# Recognizing a strand on a fungal thioesterase

A tyrosine stands out on the target surface, at the end of a strand where lysines alternate with hydrophobic and polar residues. The target is a thioesterase/thiol ester dehydrase-isomerase from leotiomyceta, and its partner is a 73-residue minibinder. All structures and binding outcomes described here are computed predictions, not measurements.

Target sequence: MKGHVNNVTYVRYAETARVNWTRNIGTHIDPANKKEWHSMVGSTGIGLILKSIKVDYKFPMTSPDKITVYQKLIPDPSGHLSSQSAFRLEVMILSEARQRPSARCFEDIVLYDYKKNRKTVDVPPFVMNQFKVMWEQQEKEAERWQQTITDIENRVRTLELESWDRTDAVEDNGSA

Starting binder: MKLPNVRLVIKDPKDEDEGRFTMEFTQDPDNPDNWVIVVYDKHGKRLAAAIQRADGSLEQLEADPNASLEVVD

Predicted structure:
């Protein structure tokens, strides 16, 4: 008998992805600040607090299933979020069995100074430096993806995209 | 900080609507150990709202007759 994955489990998948993402930045991307990055997933020094999470459930997964979690840093070009010591993540949880997203999560995260028991003044510079690099990489990937879509559209009718949209209840496509 | 462990239960699900909904979990600004929970159907209609307190207890604020919120162990 197959069971459905509990919708609370998706919130845990998003948390695990966020923890792993933070640790990986310290281990592989910015090792000069490894201790600071790794301490952020613990409650020592400066850490991350989930202020809110919105979960759009697309379909219930059934166990057993394997998942892939993709995470994207949402750009803050105005600096409004960073001046409030905040940032946002978008998470997509992909069902390997169904080969499509089972949920999307949108997270509002605040940097908190546990020694001072308050938010930091703004996003610390070593964090902001990495966020800027990530935004640039994500923008380059999006541009390459748009070029690929354009090439396909020049060779293929749009009706296939419309059919795909109906199958997936497509309000979610490209709305990030 | 503890994650919210609350799920939506639909009493009479339709095929089209059962798997598609939005749950928003927001830290209560007045009581930061509490989660304010709001649930919407795929059309944006609010189905349920509740507060989950630090002890895990759930205070239901509103619910569509066909919807309820449950704590998950």
């Amino acid at each position: 008998m197959k069971g459905h994955v509990n919708n609370v489990t998706y919130v845990r998948y998003a948390e695990t992805a966020r923890v792993n993402w933070t640790r990986n930045i310290g281990t592989h991307i910015d090792p000069a600040n490894k201790k600071e990055w790794h301490s952020m997933v613990g409650s020592t020094g400066i850490g991350l607090i989930l202020k809110s999470i919105k979960v759009d459930y697309k379909f219930p997964m059934t166990s057993p299933d394997k998942i892939t979690v993709y995470q994207k840093l949402i750009p803050d070009p105005s600096g409004h979020l960073s001046s409030q010591s905040a940032f946002r993540l978008e998470v997509m949880i992909l069902s390997e069995a169904r080969q499509r997203p089972s949920a999307r999560c949108f997270e509002d995260i605040v940097l908190y100074d546990y020694k001072k028991n308050r938010k930091t003044v703004d996003v610390p510079p070593f964090v902001m430096n990495q966020f800027k690099v990530m935004w640039e990489q994500q923008e380059k990937e999006a541009e390459r993806w748009q070029q690929t879509i354009t090439d396909i559209e020049n060779r293929v009718r749009t009706l296939e995209l419309e059919s795909w949209d109906r199958t997936d209840a497509v309000e979610d496509n490209g709305s990030a | 900080m503890k994650l919210p462990n609350v799920r939506l239960v639909i009493k009479d699900p339709k095929d089209e609507d059962e798997g598609r909904f939005t749950m928003e979990f927001t830290q209560d600004p007045d009581n930061p150990d509490n989660w304010v929970i709001v649930v919407y159907d795929k059309h944006g209609k609010r189905l349920a709202a509740a507060i989950q307190r630090a002890d895990g207890s759930l205070e239901q604020l509103e619910a569509d007759p066909n919807a309820s919120l449950e704590v998950v162990d």

The binder's second strand pairs with the target's strand: binder F21, M23, F25 and Q27 form backbone hydrogen bonds with target Y57, V55, I53 and K51, respectively. Binder L3 rests on a nearby target helix. Each design modifies the current lead, initially the starting binder.

## 1. Position 7

The substitution is R to Q at position 7, in the binder's first strand, where arginine grazes target N6, N7 and V8. This variant is predicted to be no different from the current lead in binding and is not kept. Glutamine still brushes target N6 and N7, which suggests that neither side chain contributes much here.

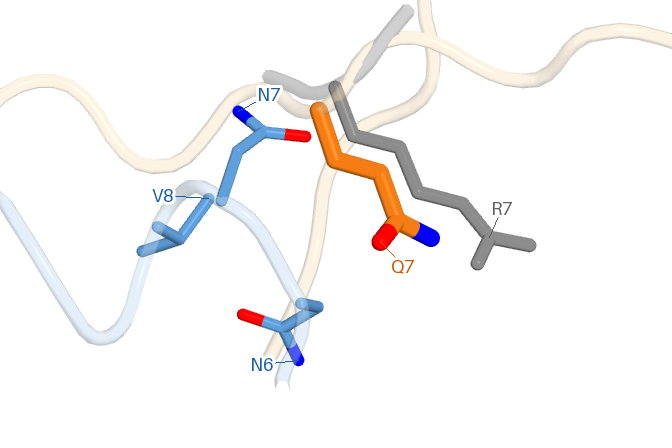
R to Q at position 7, with the old side chain gray, the new one orange and target N6, N7 and V8 blue. Throughout, dashed lines are the polar contacts of just the one model drawn; the text counts only contacts that most of the models share.

## 2. Positions 5 and 21

This design combines N to E at position 5 with F to R at position 21. The loop asparagine skims target V8, while the phenylalanine lies against target N7 and Y57. The variant's modelled affinity is lower, and the lead stands. Glutamate gains a salt bridge with target R12; arginine keeps the pairing with target Y57 but leaves N7. Losing the aromatic ring may be costly, although either substitution could be responsible.

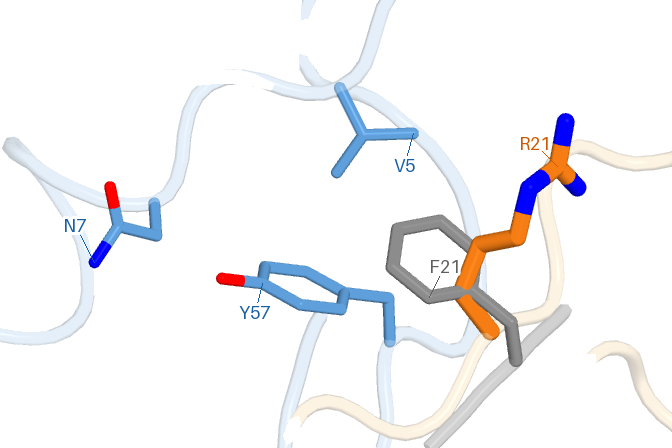
F to R at position 21, beside target V5, N7 and Y57.

## 3. Positions 19 and 50

G to L at position 19 accompanies A to G at position 50. The loop glycine lightly meets target Y57 through P60, and the fourth-strand alanine has no lasting target contact. With these substitutions the predicted interaction is reinforced, and the design becomes the current lead.

Leucine settles against target V5 and P60. Binder V9 and P13 now reach target H4 and G3, and the backbone of binder L8 hydrogen-bonds to target N7. Covering a nonpolar patch plausibly helps, though an indirect effect from position 50 cannot be excluded.

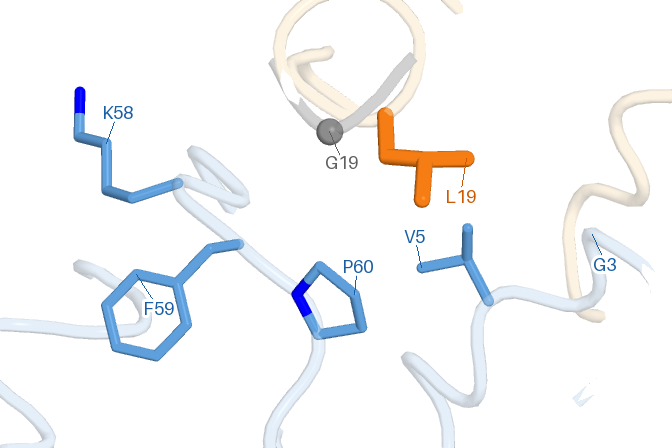
G to L at position 19, among target G3, V5, K58, F59 and P60.

## 4. Position 27

Q to R at position 27 alters the end of the paired strand, where glutamine hydrogen-bonds to target K51 through both backbone and side chain. Computed affinity increases, and the variant takes the lead. Arginine preserves the pairing, lies along target I49 and K51, and hydrogen-bonds to the backbone of target L50. Binder M1 also meets target I49, while binder L8 loses its hydrogen bond. Arginine's reach probably matters, with its aliphatic stem covering nonpolar surface and its tip finding a backbone carbonyl.

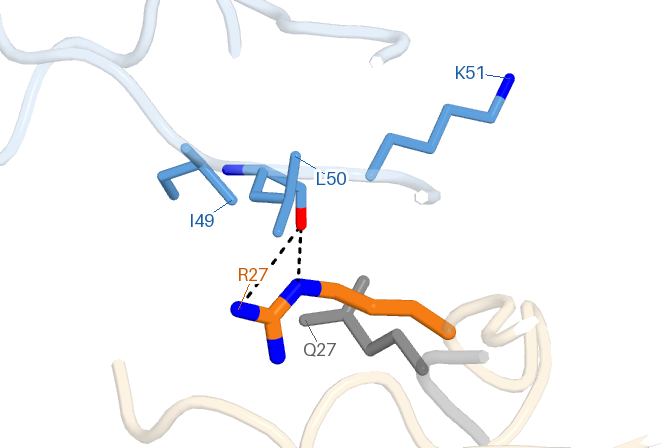
Q to R at position 27, with target I49, L50 and K51.

## 5. Positions 19, 22 and 24

The substitutions are L to Y at position 19, T to Y at position 22 and E to D at position 24. In this lead the leucine only grazes target Y57; threonine and glutamate touch target K54, and threonine hydrogen-bonds to target D56. The prediction is that they weaken binding greatly, so none is kept. Binder Y19 meets target P60 and binder D24 stays on target K54, but binder Y22 loses the hydrogen bond. That loss, or the added bulk, may contribute.

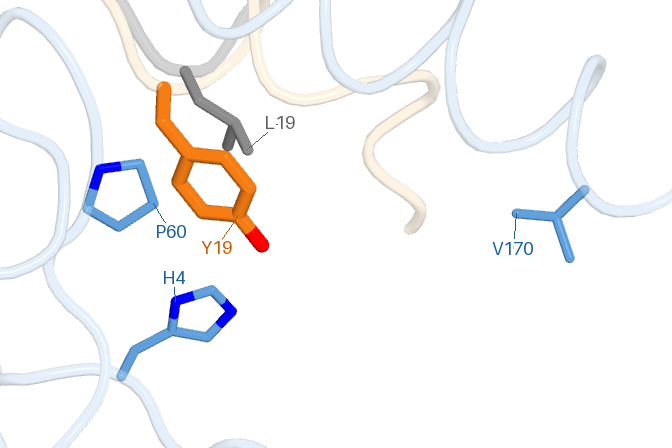
L to Y at position 19, near target H4, P60 and V170.

## 6. Position 21

F to W at position 21 enlarges the ring resting on target Y57. With tryptophan, predicted affinity falls, and phenylalanine stays. Backbone pairing and side-chain contact persist, and binder L8 regains its bond to target N7, so the contacts do not explain the decline. The larger ring may simply fit less well.

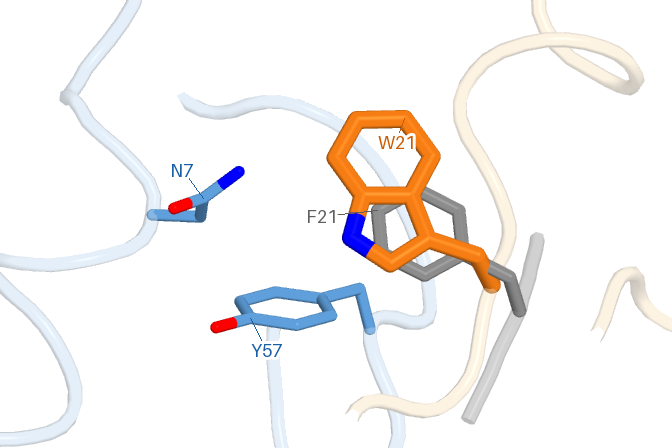
F to W at position 21, beside target N7 and Y57.

## 7. Positions 7, 26 and 33

This design makes R to K at position 7, T to E at position 26 and D to E at position 33. Arginine skims target N6 through V8, threonine sits against target S52, and the loop aspartate has no stable target partner. The variant is predicted to be a stronger binder than the current lead and replaces it.

Local changes are modest: lysine brushes target H4, V5 and N7, and binder E26 remains on target S52. Elsewhere, binder K2 gains a salt bridge with target E15, while binder M1 and L3 leave target I49 and R12, respectively. The bridge may help, but no single substitution can take the credit.

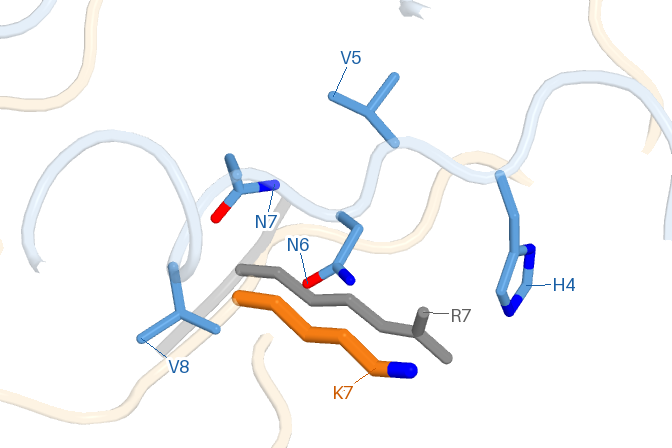
R to K at position 7, with target H4 through V8.

## 8. Position 7

K to Q at position 7 replaces the lysine lying loosely by target H4, V5 and N7. Affinity appears lower in the model, so lysine is retained. Glutamine's backbone hydrogen-bonds to target N7, but binder K2 loses its salt bridge and binder E16 leaves target P60. Because glutamine matches arginine in design 1, the preference seems specific to lysine or to this lead, beyond positive charge alone.

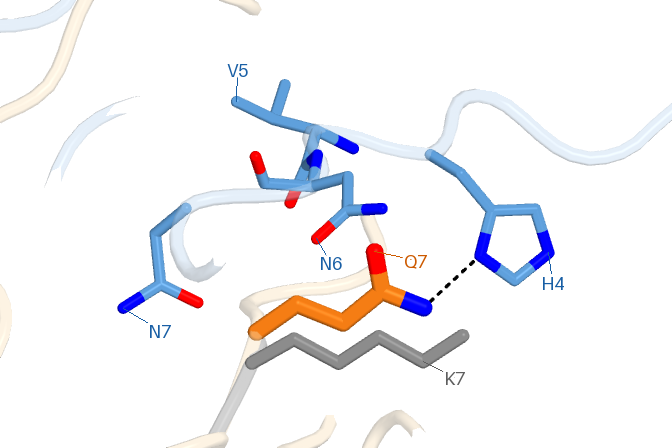
K to Q at position 7, with target H4 through N7.

## 9. Position 61

L to D at position 61 changes a fifth-strand residue without persistent target contact. The substitution undermines the predicted interaction and is dropped. Aspartate also stays off the target, yet binder K2 and E16 lose their contacts with target E15 and P60, while binder M1 regains target I49. A charge in place of leucine may disturb the binder's own fold and shift its loops.

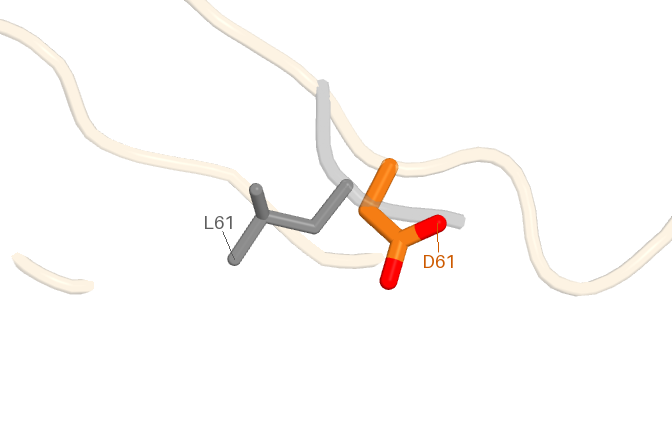
L to D at position 61, with no target residue close enough to draw.

## 10. Position 27

R to T at position 27 shortens the side chain spanning target I49, L50 and K51. Computed affinity decreases sharply relative to the current lead, which stands. Threonine still pairs with target K51 but no longer reaches I49 or the L50 backbone, and binder K2 loses its salt bridge. This supports the inference from design 4 that reach matters here.

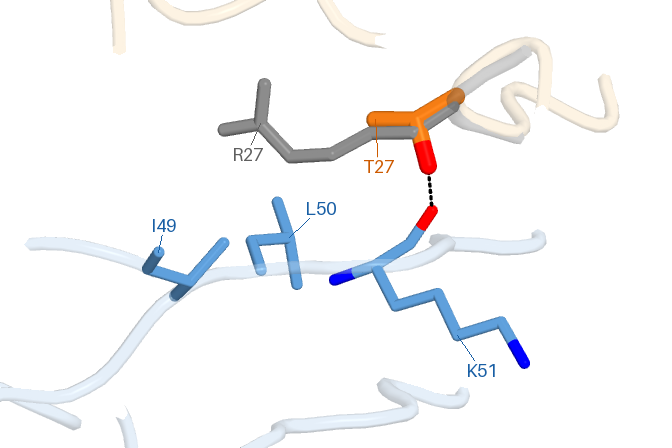
R to T at position 27, with target I49, L50 and K51.

## 11. Positions 7, 8 and 23

K to H at position 7 comes with L to Q at position 8 and M to G at position 23. Lysine grazes target H4, V5 and N7, leucine's backbone bonds to target N7, and methionine lies against target N7 and Y57. The combination is expected to weaken binding severely and is discarded. The model cannot place this binder reliably, so its contacts are unknown. Glycine could both remove packing and loosen the paired strand, but its effect is not isolated.

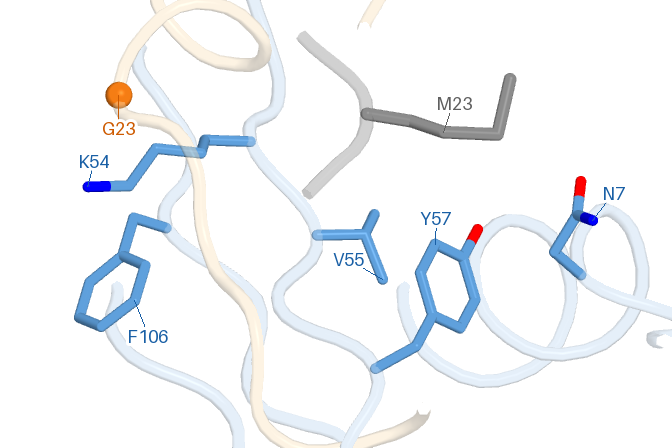
M to G at position 23, overlaid on the lead's pose, with target N7, K54, V55, Y57 and F106.

## 12. Positions 7, 20 and 21

The design carries K to D at position 7, R to P at position 20 and F to L at position 21. Lysine makes only glancing contacts, arginine lies against the like-charged target K58, and phenylalanine covers target V5, N7 and Y57. With these changes, predicted affinity falls, and the lead is unchanged.

Aspartate hydrogen-bonds to the backbone of target N7, and proline removes the charge conflict. However, leucine retains only target Y57, and the salt bridges to target E15 and R98 disappear. These losses apparently outweigh the gains.

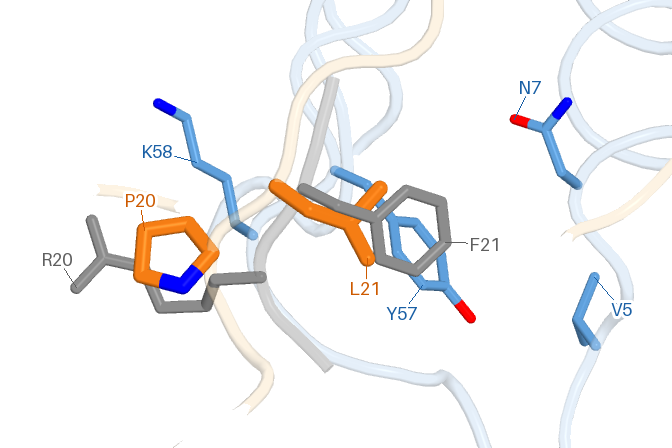
F to L at position 21 and R to P at position 20, with target V5, N7, Y57 and K58.

## 13. Position 5

N to E at position 5 now appears alone, replacing an asparagine that brushes target V8 and R12. The variant is predicted to be a weaker binder than the current lead and is set aside. Glutamate merely skims target V8, without the salt bridge of design 2, and binder E16 leaves target P60. A nearby opposite charge evidently does not guarantee a useful pairing.

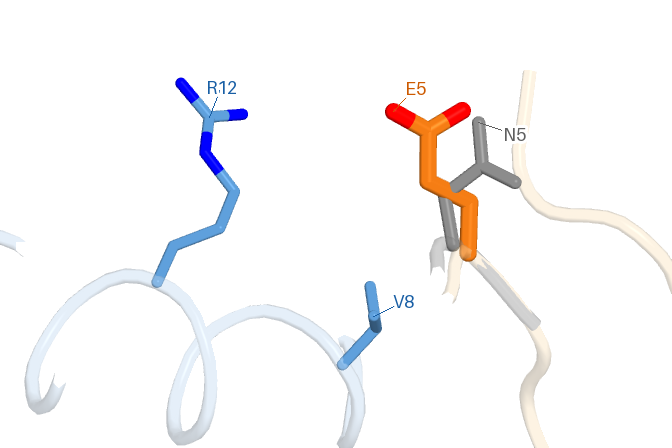
N to E at position 5, near target V8 and R12.

## 14. Positions 8, 16 and 25

The substitutions are L to F at position 8, E to P at position 16 and F to M at position 25. Leucine's backbone bonds to target N7; the loop glutamate touches target F59 and P60 and forms a salt bridge with R98; phenylalanine rests on target I53. Modelled affinity comes out lower, and the lead holds.

Binder F8 pairs with the backbone of target V5, and methionine preserves the contacts with target I53. Proline, however, makes no lasting contact, and binder K2 loses its bridge. Release of the loop is a plausible cause.

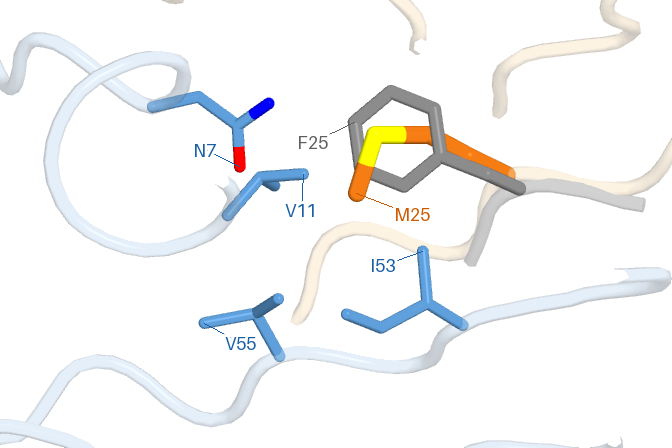
F to M at position 25, among target N7, V11, I53 and V55.

## 15. Positions 23 and 73

M to N at position 23 is joined by D to W at position 73. Methionine sits against target N7 and Y57, while the terminal aspartate grazes target R12. The predicted interaction is badly undermined, and neither change is kept. Asparagine maintains the pairing with target V55 and touches Y57 but loses N7; tryptophan finds no steady partner. Together with design 11, this points toward a need for methionine's long nonpolar chain, though neither design tests it alone.

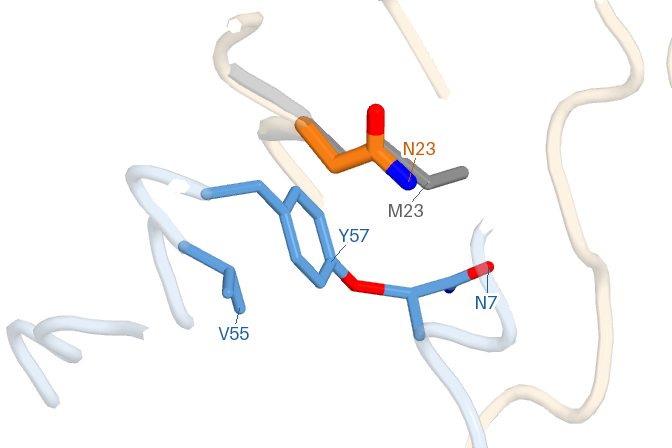
M to N at position 23, with target N7, V55 and Y57.

## 16. Positions 26 and 27

E to T at position 26 and R to Q at position 27 restore starting residues. Glutamate contacts target S52, and arginine spans target I49 through K51. Computed affinity decreases, so the lead remains. Threonine keeps the contact with target S52, whereas glutamine gives up target I49 and L50. Binder K2 also loses its bridge, and binder W35 leaves target K51. Given design 4, losing arginine is the likelier cause.

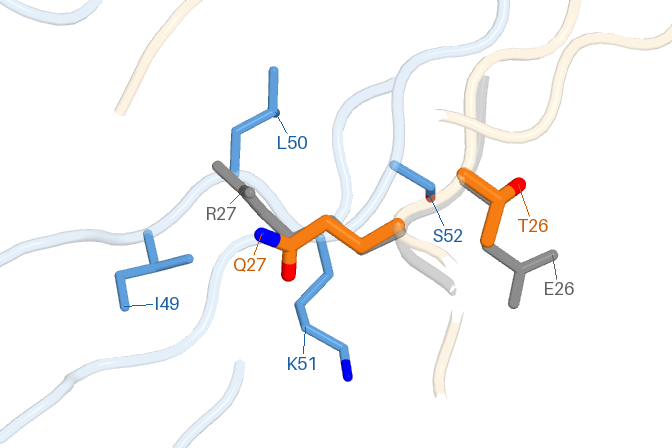
R to Q at position 27 and E to T at position 26, with target I49 through S52.

## 17. Position 4

P to V at position 4 replaces a loop proline in light contact with target V8 and V11. The prediction is that valine weakens binding greatly, and proline is retained. Valine presses against target V11 and its backbone bonds to target R12, but binder L3 loses target V11 and binder K2 loses target E15. Proline's rigidity probably positions these neighbors.

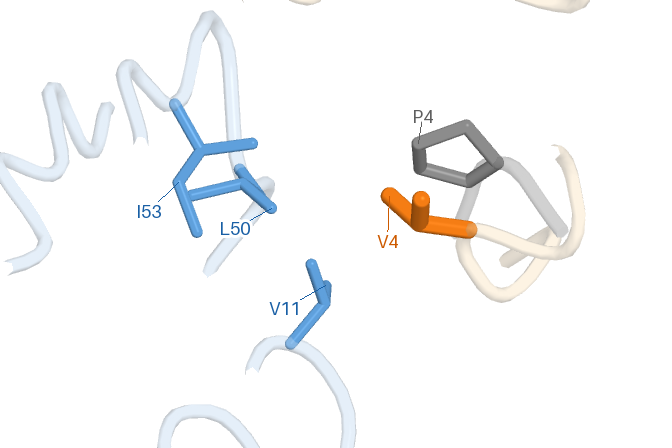
P to V at position 4, with target V11, L50 and I53.

## What the target favors

Design 7 is the best overall and is predicted to bind far better than the starting binder. It carries K7, L19, E26, R27, E33 and G50.

Final binder: MKLPNVKLVIKDPKDEDELRFTMEFERDPDNPENWVIVVYDKHGKRLAAGIQRADGSLEQLEADPNASLEVVD

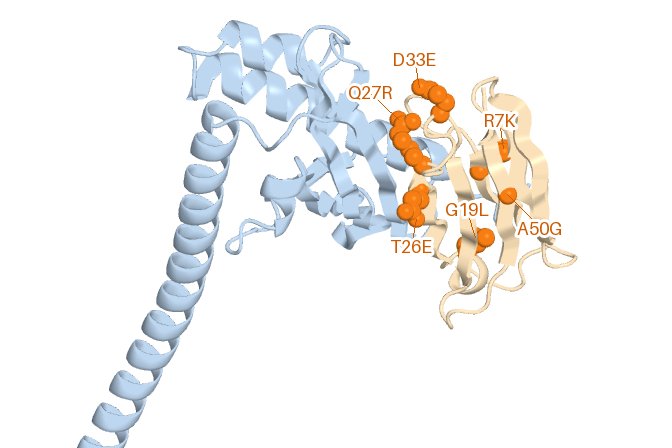
The final complex, with the target pale blue, the binder pale orange and side chains that differ from the start as orange spheres.

The predictions favor a binder strand paired along target K51 through Y57, but that pairing survives in many poorer designs, so side chains matter too. The clearest preferences are arginine at binder position 27, reaching target I49 and L50, and phenylalanine over tryptophan at position 21, against target Y57. Combined substitutions suggest methionine at binder position 23, a hydrogen-bonding threonine at 22 and leucine at 19, beside target V5 and P60.

Around the strand, the models favor lysine at binder position 7 and salt bridges from binder K2 and E16 to target E15 and R98. They argue against glutamate at binder position 5, shorter side chains at 27 and probably 23, and replacing binder P4 or L61, which touch the target little or not at all but appear to hold the contacting residues in place.